Reading the interface between a minibinder and a STAS domain

The starting design is a helical minibinder of 64 residues that lays its first and third helices against a STAS domain-containing protein from Pseudomonadota.

Target: MIALEGDVLRVSGAMRLPEAGALRDKGLALLKSARSIDLSGVNDVDSSAIAVLLAWERASVGPGGPLPVTGAPAGLTSLARLYEVSSFCGLDAEASVAS

Starting binder: SESEEEREIREGREIANEFKLGVLSRMKDKKIKKKLEKIFEEYEKEGEFEEAFNKVEEVKKEAQ

Computed backbone of the complex, before any changes:
């Protein structure tokens, strides 16, 4: 499930390859109104989730850099670190827990 | 008019390409990078992108 709640793009459920195409396309349509991405409802990921985040962040290129991602499950953050792309996915901003 | 199967293959290829261009181009760990490249080479010619990402998950477990 993916929806824009205010200016937060909220994702819940699985972010695996079968869902990835739809998630990418729906997120791209919503991102121009979003200021952050909330993955706290995501409970199942594979490496395709990294590809989706990269596509979203590439499309949202602006003066502030990538949109911050909050609530990412440990499996996703571990993949981003393994692949050395945390900053490109907006995941480095979560290390700054003070909002 | 694209069938559901054709859409899944096309979307799978697009996601795989995004992963390769965004992830593999940036990885400095050559051991993992080579394993991942080989996985995509094996599964892409049959359009088996779901199996490719499942196999990538296995490489992740071995790297940890």
């Amino acid at each position: 499930m993916i929806a824009l709640e205010g200016d937060v793009l909220r994702v819940s459920g699985a972010m695996r390859l079968p869902e990835a195409g739809a998630l990418r396309d729906k997120g791209l349509a919503l991102l121009k109104s979003a200021r952050s991405i909330d993955l706290s409802g995501v409970n199942d990921v594979d490496s395709s989730a990294i590809a989706v985040l990269l596509a979203w962040e590439r499309a949202s290129v602006g003066p502030g850099g990538p949109l911050p991602v909050t609530g990412a499950p440990a499996g996703l953050t571990s993949l981003a670190r393994l692949y050395e792309v945390s900053s490109f996915c907006g995941l480095d901003a979560e290390a700054s827990v003070a909002s | 008019s694209e069938s559901e199967e054709e859409r899944e293959i096309r979307e799978g290829r697009e996601i795989a390409n995004e992963f390769k261009l965004g992830v593999l181009s940036r990885m400095k760990d050559k051991k993992i990078k080579k394993k991942l490249e080989k996985i995509f080479e094996e599964y892409e010619k049959e359009g088996e992108f779901e199996e490719a990402f499942n196999k990538v998950e296995e490489v992740k477990k071995e790297a940890q």

From the first helix, I15 sits among the target's L17, A20, R24 and S48, while F19 and V23 meet the target's Y83. The binder's E14 and E18 form salt bridges with the target's R24 and R58. From the third helix, F53 covers the target's L17, S47 and S48, and K60 lies along its L79 and L82.

Every structure and outcome here is computed, and none is measured. Each trial mutates the best binder so far, called the parent.

1. We need a binder at least as good as the parent. Does F19H clear that bar? No, it is predicted to fall far short. In the parent, F19 rests against the target's S47 and Y83, but the variant has no reliable placement. Histidine is smaller and more polar, which suggests that this spot needs a hydrophobic ring.

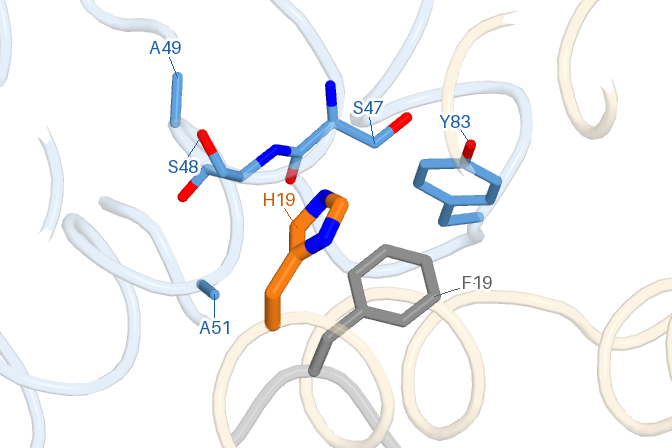
F19H is laid onto the parent's pose near the target's S47 and Y83, with the old side chain gray, the new one orange and target residues blue. Throughout, dashed lines are the polar contacts of just the one model drawn; the text counts only contacts that most of the models share.

2. With D29G, L36Q and K60R, does the binder hold the target more tightly? No, predicted binding is much weaker, and no convincing complex emerges. The parent's D29 and L36 only graze the target's E84 and Y83, while K60 lies against its L79 and L82. Arginine's broad charged tip may suit those leucines poorly, or the other mutations may unsettle the binder's fold.

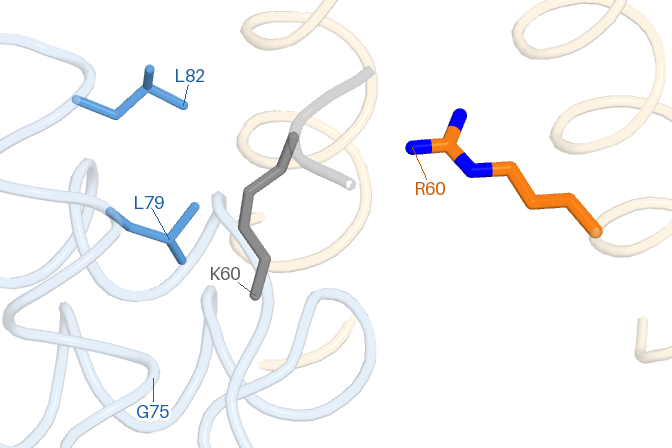
K60R is overlaid on the parent's pose by the target's L79 and L82.

3. Is E18I an improvement over the parent? Yes, it is a predicted improvement, and it becomes the parent. The glutamate touches the target's A55 and pairs with its R58, whereas isoleucine settles against the target's A51. Covering this small nonpolar residue seems to be worth more than the salt bridge.

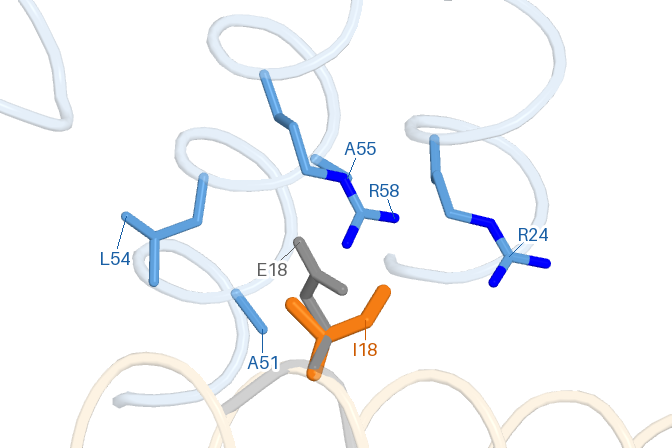
E18I appears with the target's A51, A55 and R58.

4. Good or bad for binding: V23W, E50K and Q64Y? Very bad, by prediction, with no dependable pose. In the parent, V23 meets the target's Y83, E50 touches its P18, and Q64 brushes its S78. Tryptophan may crowd Y83, though the charge reversal and the added tyrosine could also contribute.

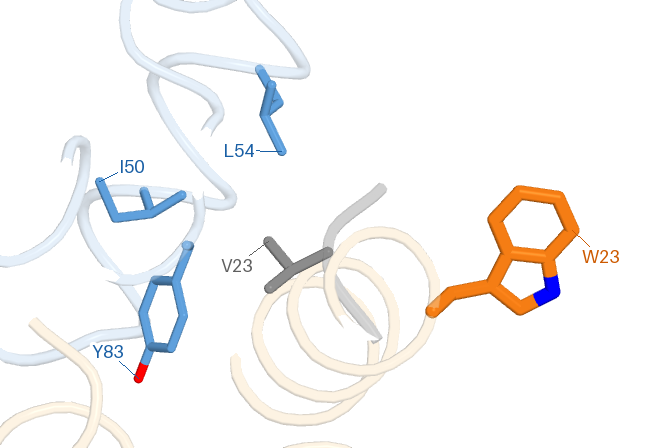
V23W is overlaid on the parent's pose near the target's I50, L54 and Y83.

5. Does a binder with E11Q, E14M and F53L at least match the parent? No, it falls far below in the model, which cannot place it with confidence. Glutamine removes a like charge near the target's D25, which ought to be harmless. But methionine cannot keep the salt bridge to the target's R24, and leucine offers less surface to its L17, S47 and S48. Either loss could matter.

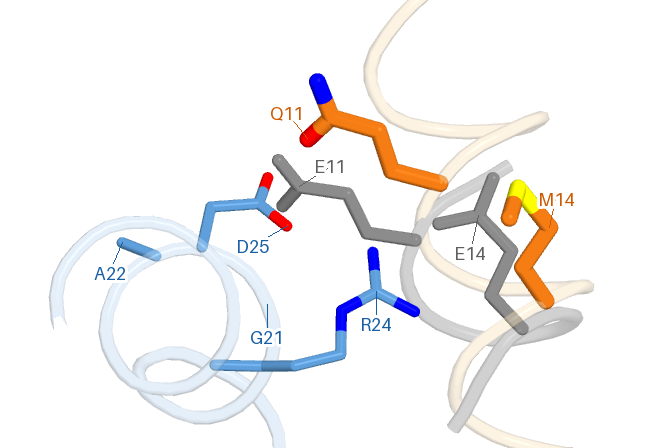
E11Q and E14M are overlaid on the parent's pose by the target's G21, R24 and D25.

6. Do E11P, I15S and F53L tighten binding? No, computed binding is far weaker, and the pose is uncertain. The parent's I15 nestles among the target's L17, A20, G21, R24 and S48, a space that serine would leave partly empty. Proline may also bend the first helix opposite the target's G21, and F53 again loses its ring.

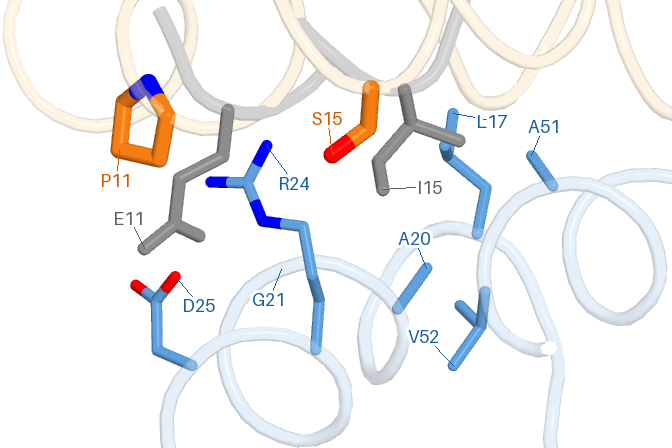
I15S and E11P are overlaid on the parent's pose near the target's L17, A20, G21 and R24.

7. Do E14R, L36A and V56T improve on the parent? No, they are a large predicted step backward, leaving no trustworthy complex. Arginine puts a positive charge where E14 pairs with the target's R24, so repulsion is a plausible cause. The parent's L36 and V56 only skim the target, though changing them could affect the binder's own core.

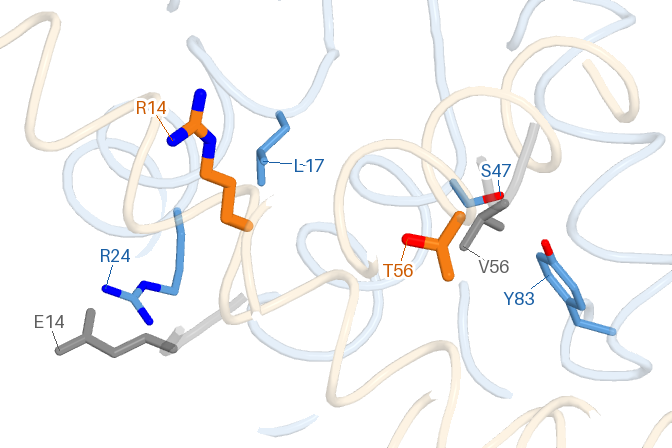
V56T and E14R are overlaid on the parent's pose with the target's R24, S47 and Y83.

8. Are F19V, M27L and F53S good or bad for binding? They are expected to be very bad, and the variant finds no clear seat. The parent's M27 hardly reaches the target's Y83, but its two phenylalanines span the target's L17, S47, S48 and Y83. Shrinking both probably removes much of the buried surface.

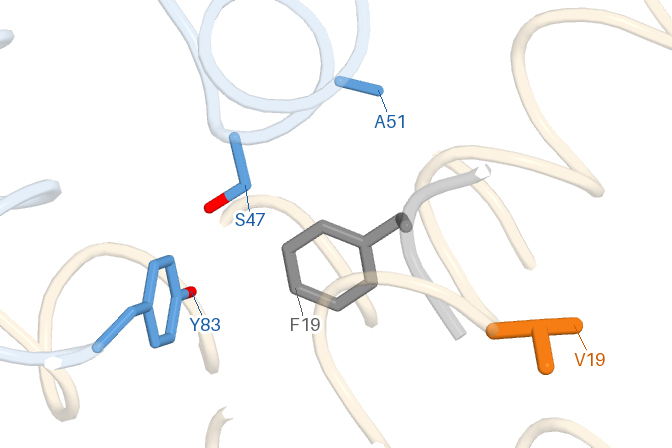
F19V is overlaid on the parent's pose beside the target's S47, A51 and Y83.

9. Can I15N, F49L and Q64L keep up with the parent? No, the prediction puts them far behind. Asparagine makes only glancing contacts where isoleucine fits snugly against the target's A20, R24 and S48. The binder's L49 moves onto the target's L17, and L64 brushes its L79 and L82. The binder's I18, F19 and R26 also gain contacts, but these apparently cannot make up for the loosening at position 15.

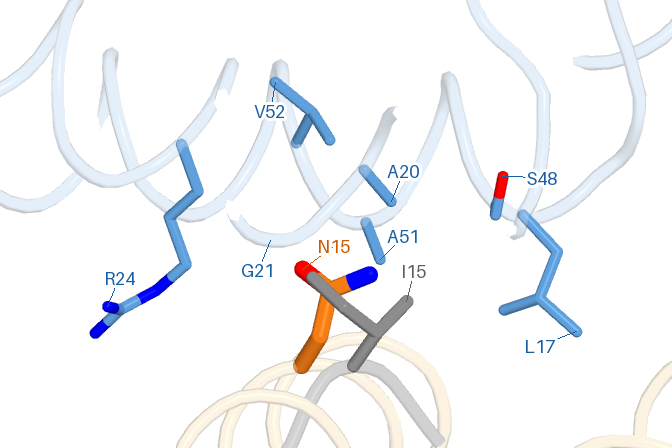
I15N is shown among the target's L17, A20, R24 and S48.

10. Is binding tighter with E14Y, V23L and E57W? No, it is modelled as much weaker, without a credible pose. The parent's E57 hydrogen-bonds to the target's S47, including its backbone, and tryptophan is unlikely to reproduce that arrangement. Tyrosine gives up the salt bridge to the target's R24, and leucine adds bulk beside its Y83. The three effects cannot be separated.

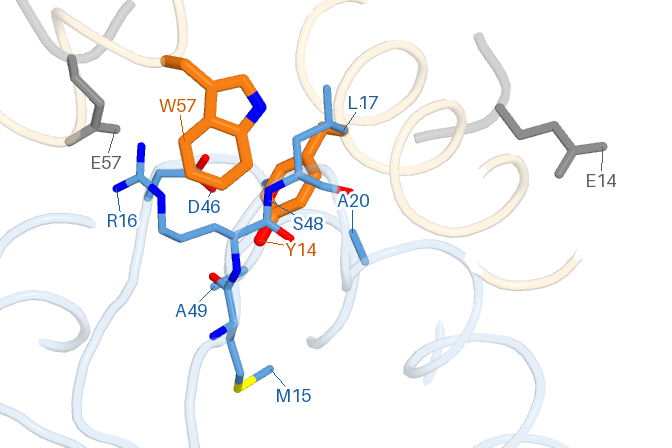
E57W and E14Y are overlaid on the parent's pose near the target's L17, A20, D46 and S48.

11. Are L36M, V56A and K60A a step forward? Yes, a predicted improvement, and all three pass into the new parent. Where K60 lies along the target's L79 and L82, alanine meets L82 and Y83. Positions 36 and 56 still just graze the target's Y83. The binder's E57 shifts from the target's D46 toward L79, losing its hydrogen bond to the S47 backbone, and I18 gains the target's A55. Smaller side chains may let the third helix sit closer, though no single mutation can claim the credit.

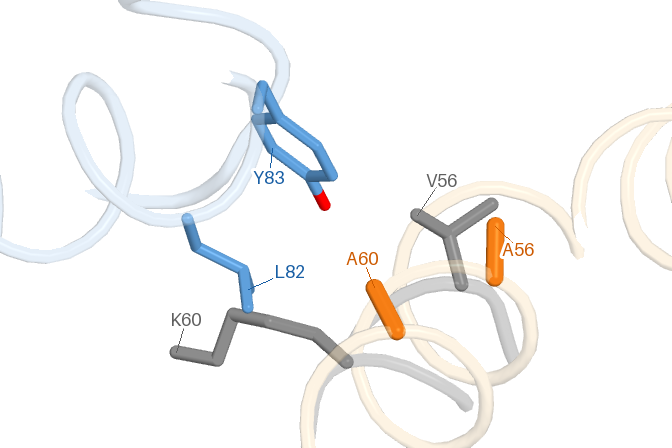
K60A and V56A appear by the target's L82 and Y83, with the old binder laid onto the new pose.

12. Good or bad for binding: D29N? Neither, by prediction, so the parent stays. This binder loop position has no lasting contact with the target as either aspartate or asparagine, so its charge seems to matter little.

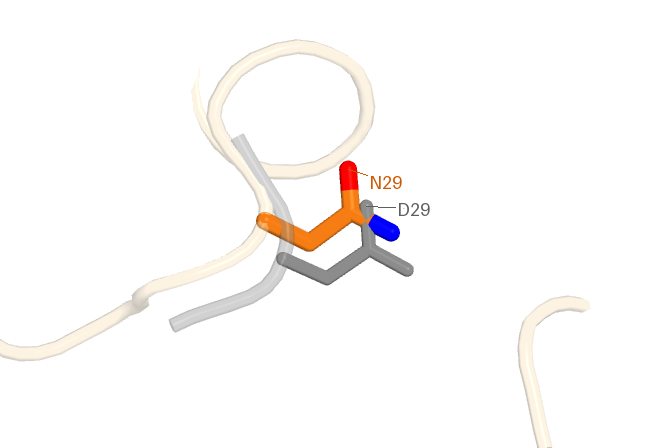
D29N is shown with no target residue close enough to draw.

13. Do L24V, S25G and I32L meet the parent's standard? Yes, they are predicted to surpass it, and all three are carried forward. None of these binder positions steadily touches the target, before or after. Elsewhere, the binder's K61 gains a contact with the target's L82. A small adjustment of the fold is possible, but the contacts do not really explain the gain.

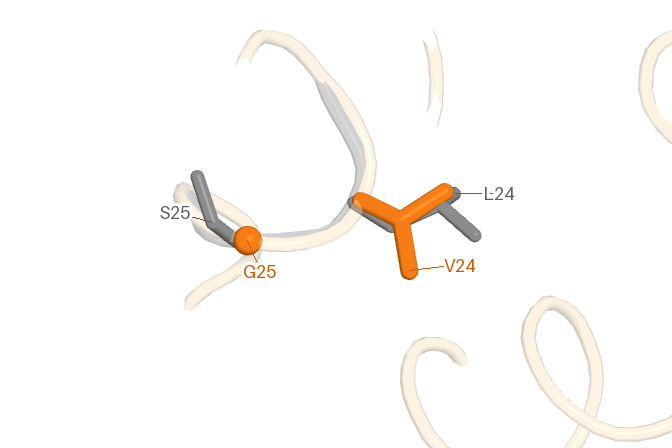
L24V and S25G are shown with no target residue in drawing range.

14. Does E62K bind more tightly than the parent? No, predicted binding is essentially unchanged, and the mutation is not kept. Although it belongs to the binder's third helix, neither side chain engages the target, which probably explains why a charge reversal is tolerated.

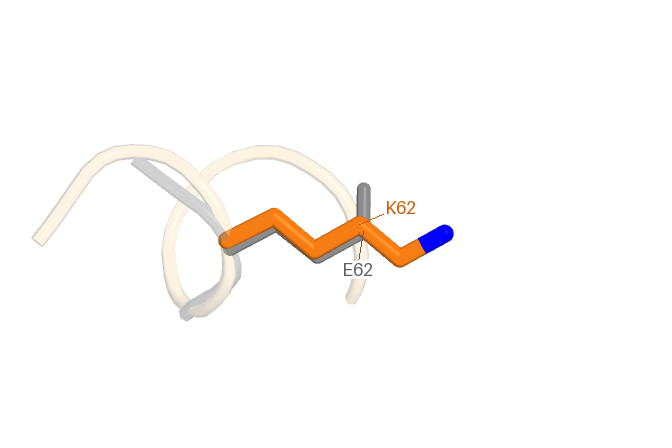
E62K is shown without any target residue near enough to draw.

15. Do L21E, K38E and E62K make a better binder? No, the model puts it on par, and the parent remains. The binder's L21 has no steady partner, while glutamate there forms a salt bridge with the target's R58. The other two positions stay clear of the target. As in trial 3, pairing with R58 appears to count for little.

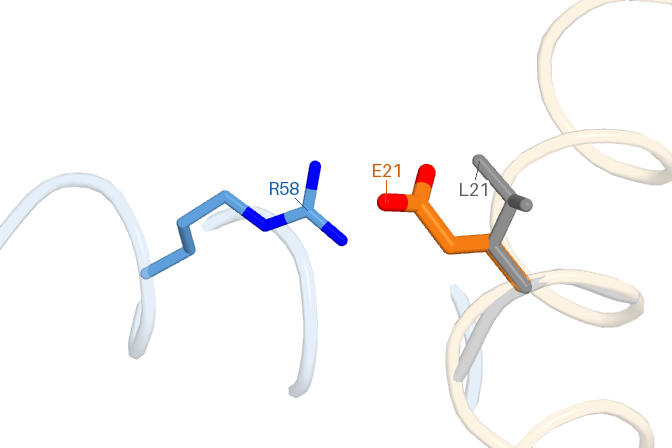
L21E is shown with the target's R58.

16. Good or bad for binding: E14I, R26F and F53M? Bad, as computed. Isoleucine still touches the target's R24 but cannot pair with its charge, and F26 loses the arginine's contact with the target's F88. Methionine keeps the target's S47 and S48 but lets go of L17. The binder's E50 also trades its salt bridge with the target's R16 for contact with L17, and K61 leaves the target's L82. These losses may add up.

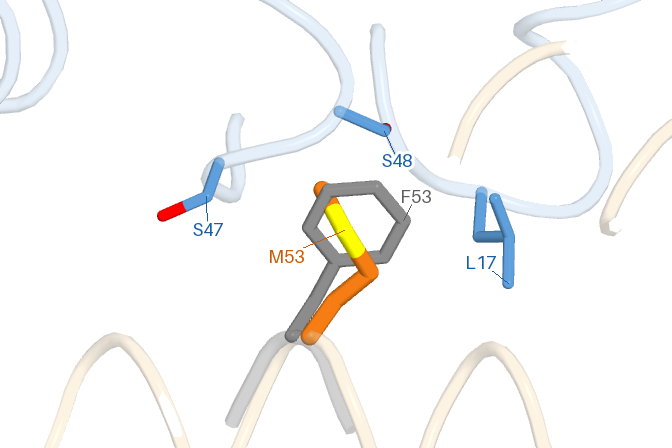
F53M is shown against the target's L17, S47 and S48.

17. Do F19N, V23Y and E57I at least equal the parent? No, they are predicted to fall far short, with no settled binding mode. Both F19 and V23 meet the target's Y83 in the parent, and one turns polar while the other grows bulky. Isoleucine also cannot keep E57's hydrogen bond to the target's S47. Any of these could be responsible.

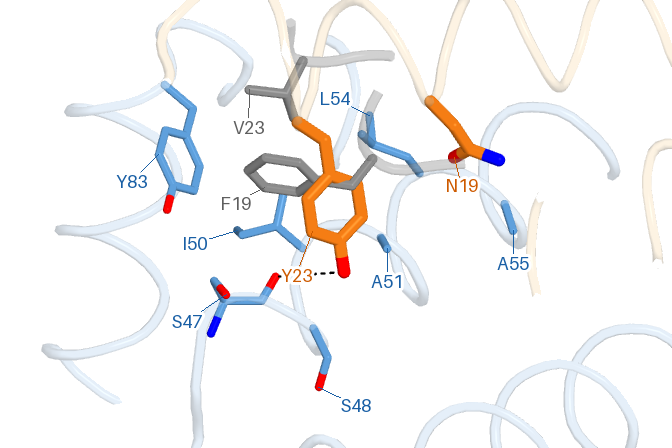
V23Y and F19N are shown near the target's S47, A51 and Y83.

18. Do A56S, A60P and Q64M strengthen the hold on the target? No, expected binding is far weaker, and the complex cannot be modelled reliably. Proline probably distorts the third helix just where A60 meets the target's L82 and Y83. Serine adds polarity near that same tyrosine, and methionine replaces the glutamine that touches L82.

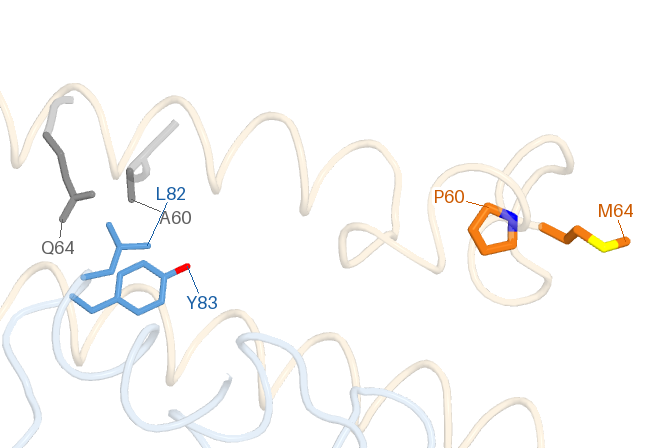
A60P and Q64M are overlaid on the parent's pose by the target's L82 and Y83.

19. Is E58Q an improvement? No, it is predicted to be on par, and the parent is retained. Neither glutamate nor glutamine at this binder position stays in contact with the target, so there is little to gain or lose.

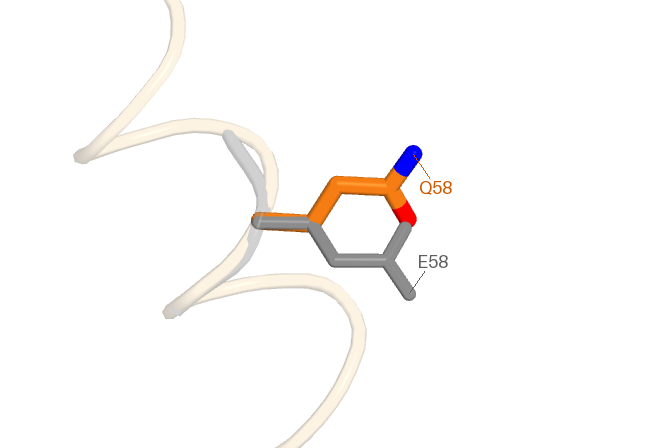
E58Q is shown with no target residue close enough to include.

The best design is the one from trial 13, carrying E18I, L24V, S25G, I32L, L36M, V56A and K60A. It is predicted to bind far better than the start, and its interface is modelled with confidence.

Final binder: SESEEEREIREGREIANIFKLGVVGRMKDKKLKKKMEKIFEEYEKEGEFEEAFNKAEEVAKEAQ

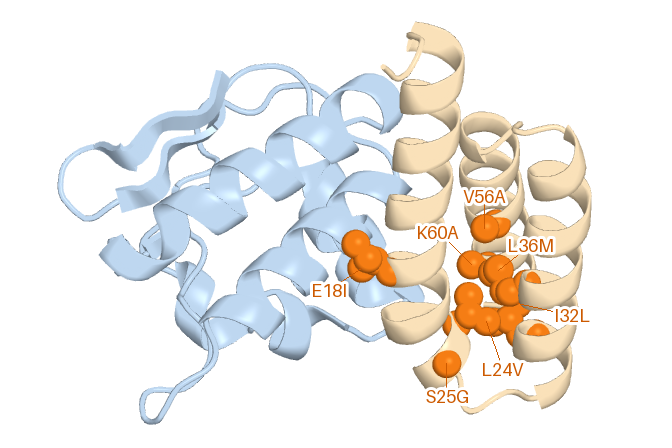
The whole final complex shows the target in pale blue, the binder in pale orange, and the side chains that differ from the start as orange spheres.

What does this target want from a binder? The predictions favor a hydrophobic center: I15 against the target's L17 and A20, I18 on its A51, F19 and a compact V23 on its Y83, and F53 across its L17, S47 and S48. They also favor small side chains at binder positions 56 and 60, beside the target's Y83. Around that center, the best design keeps E14, E50 and E57 for the target's R24, R16 and S47, with R26 against its F88. Only positions 18 and 19 among these are tested alone, so the other preferences are less certain.

The predictions disfavor smaller or polar replacements at binder positions 15, 19 and 53, added bulk at 23, loss of the glutamates at 14 and 57, and proline in the contacting helices. A salt bridge to the target's R58, or a change of charge away from the interface, brings no predicted benefit.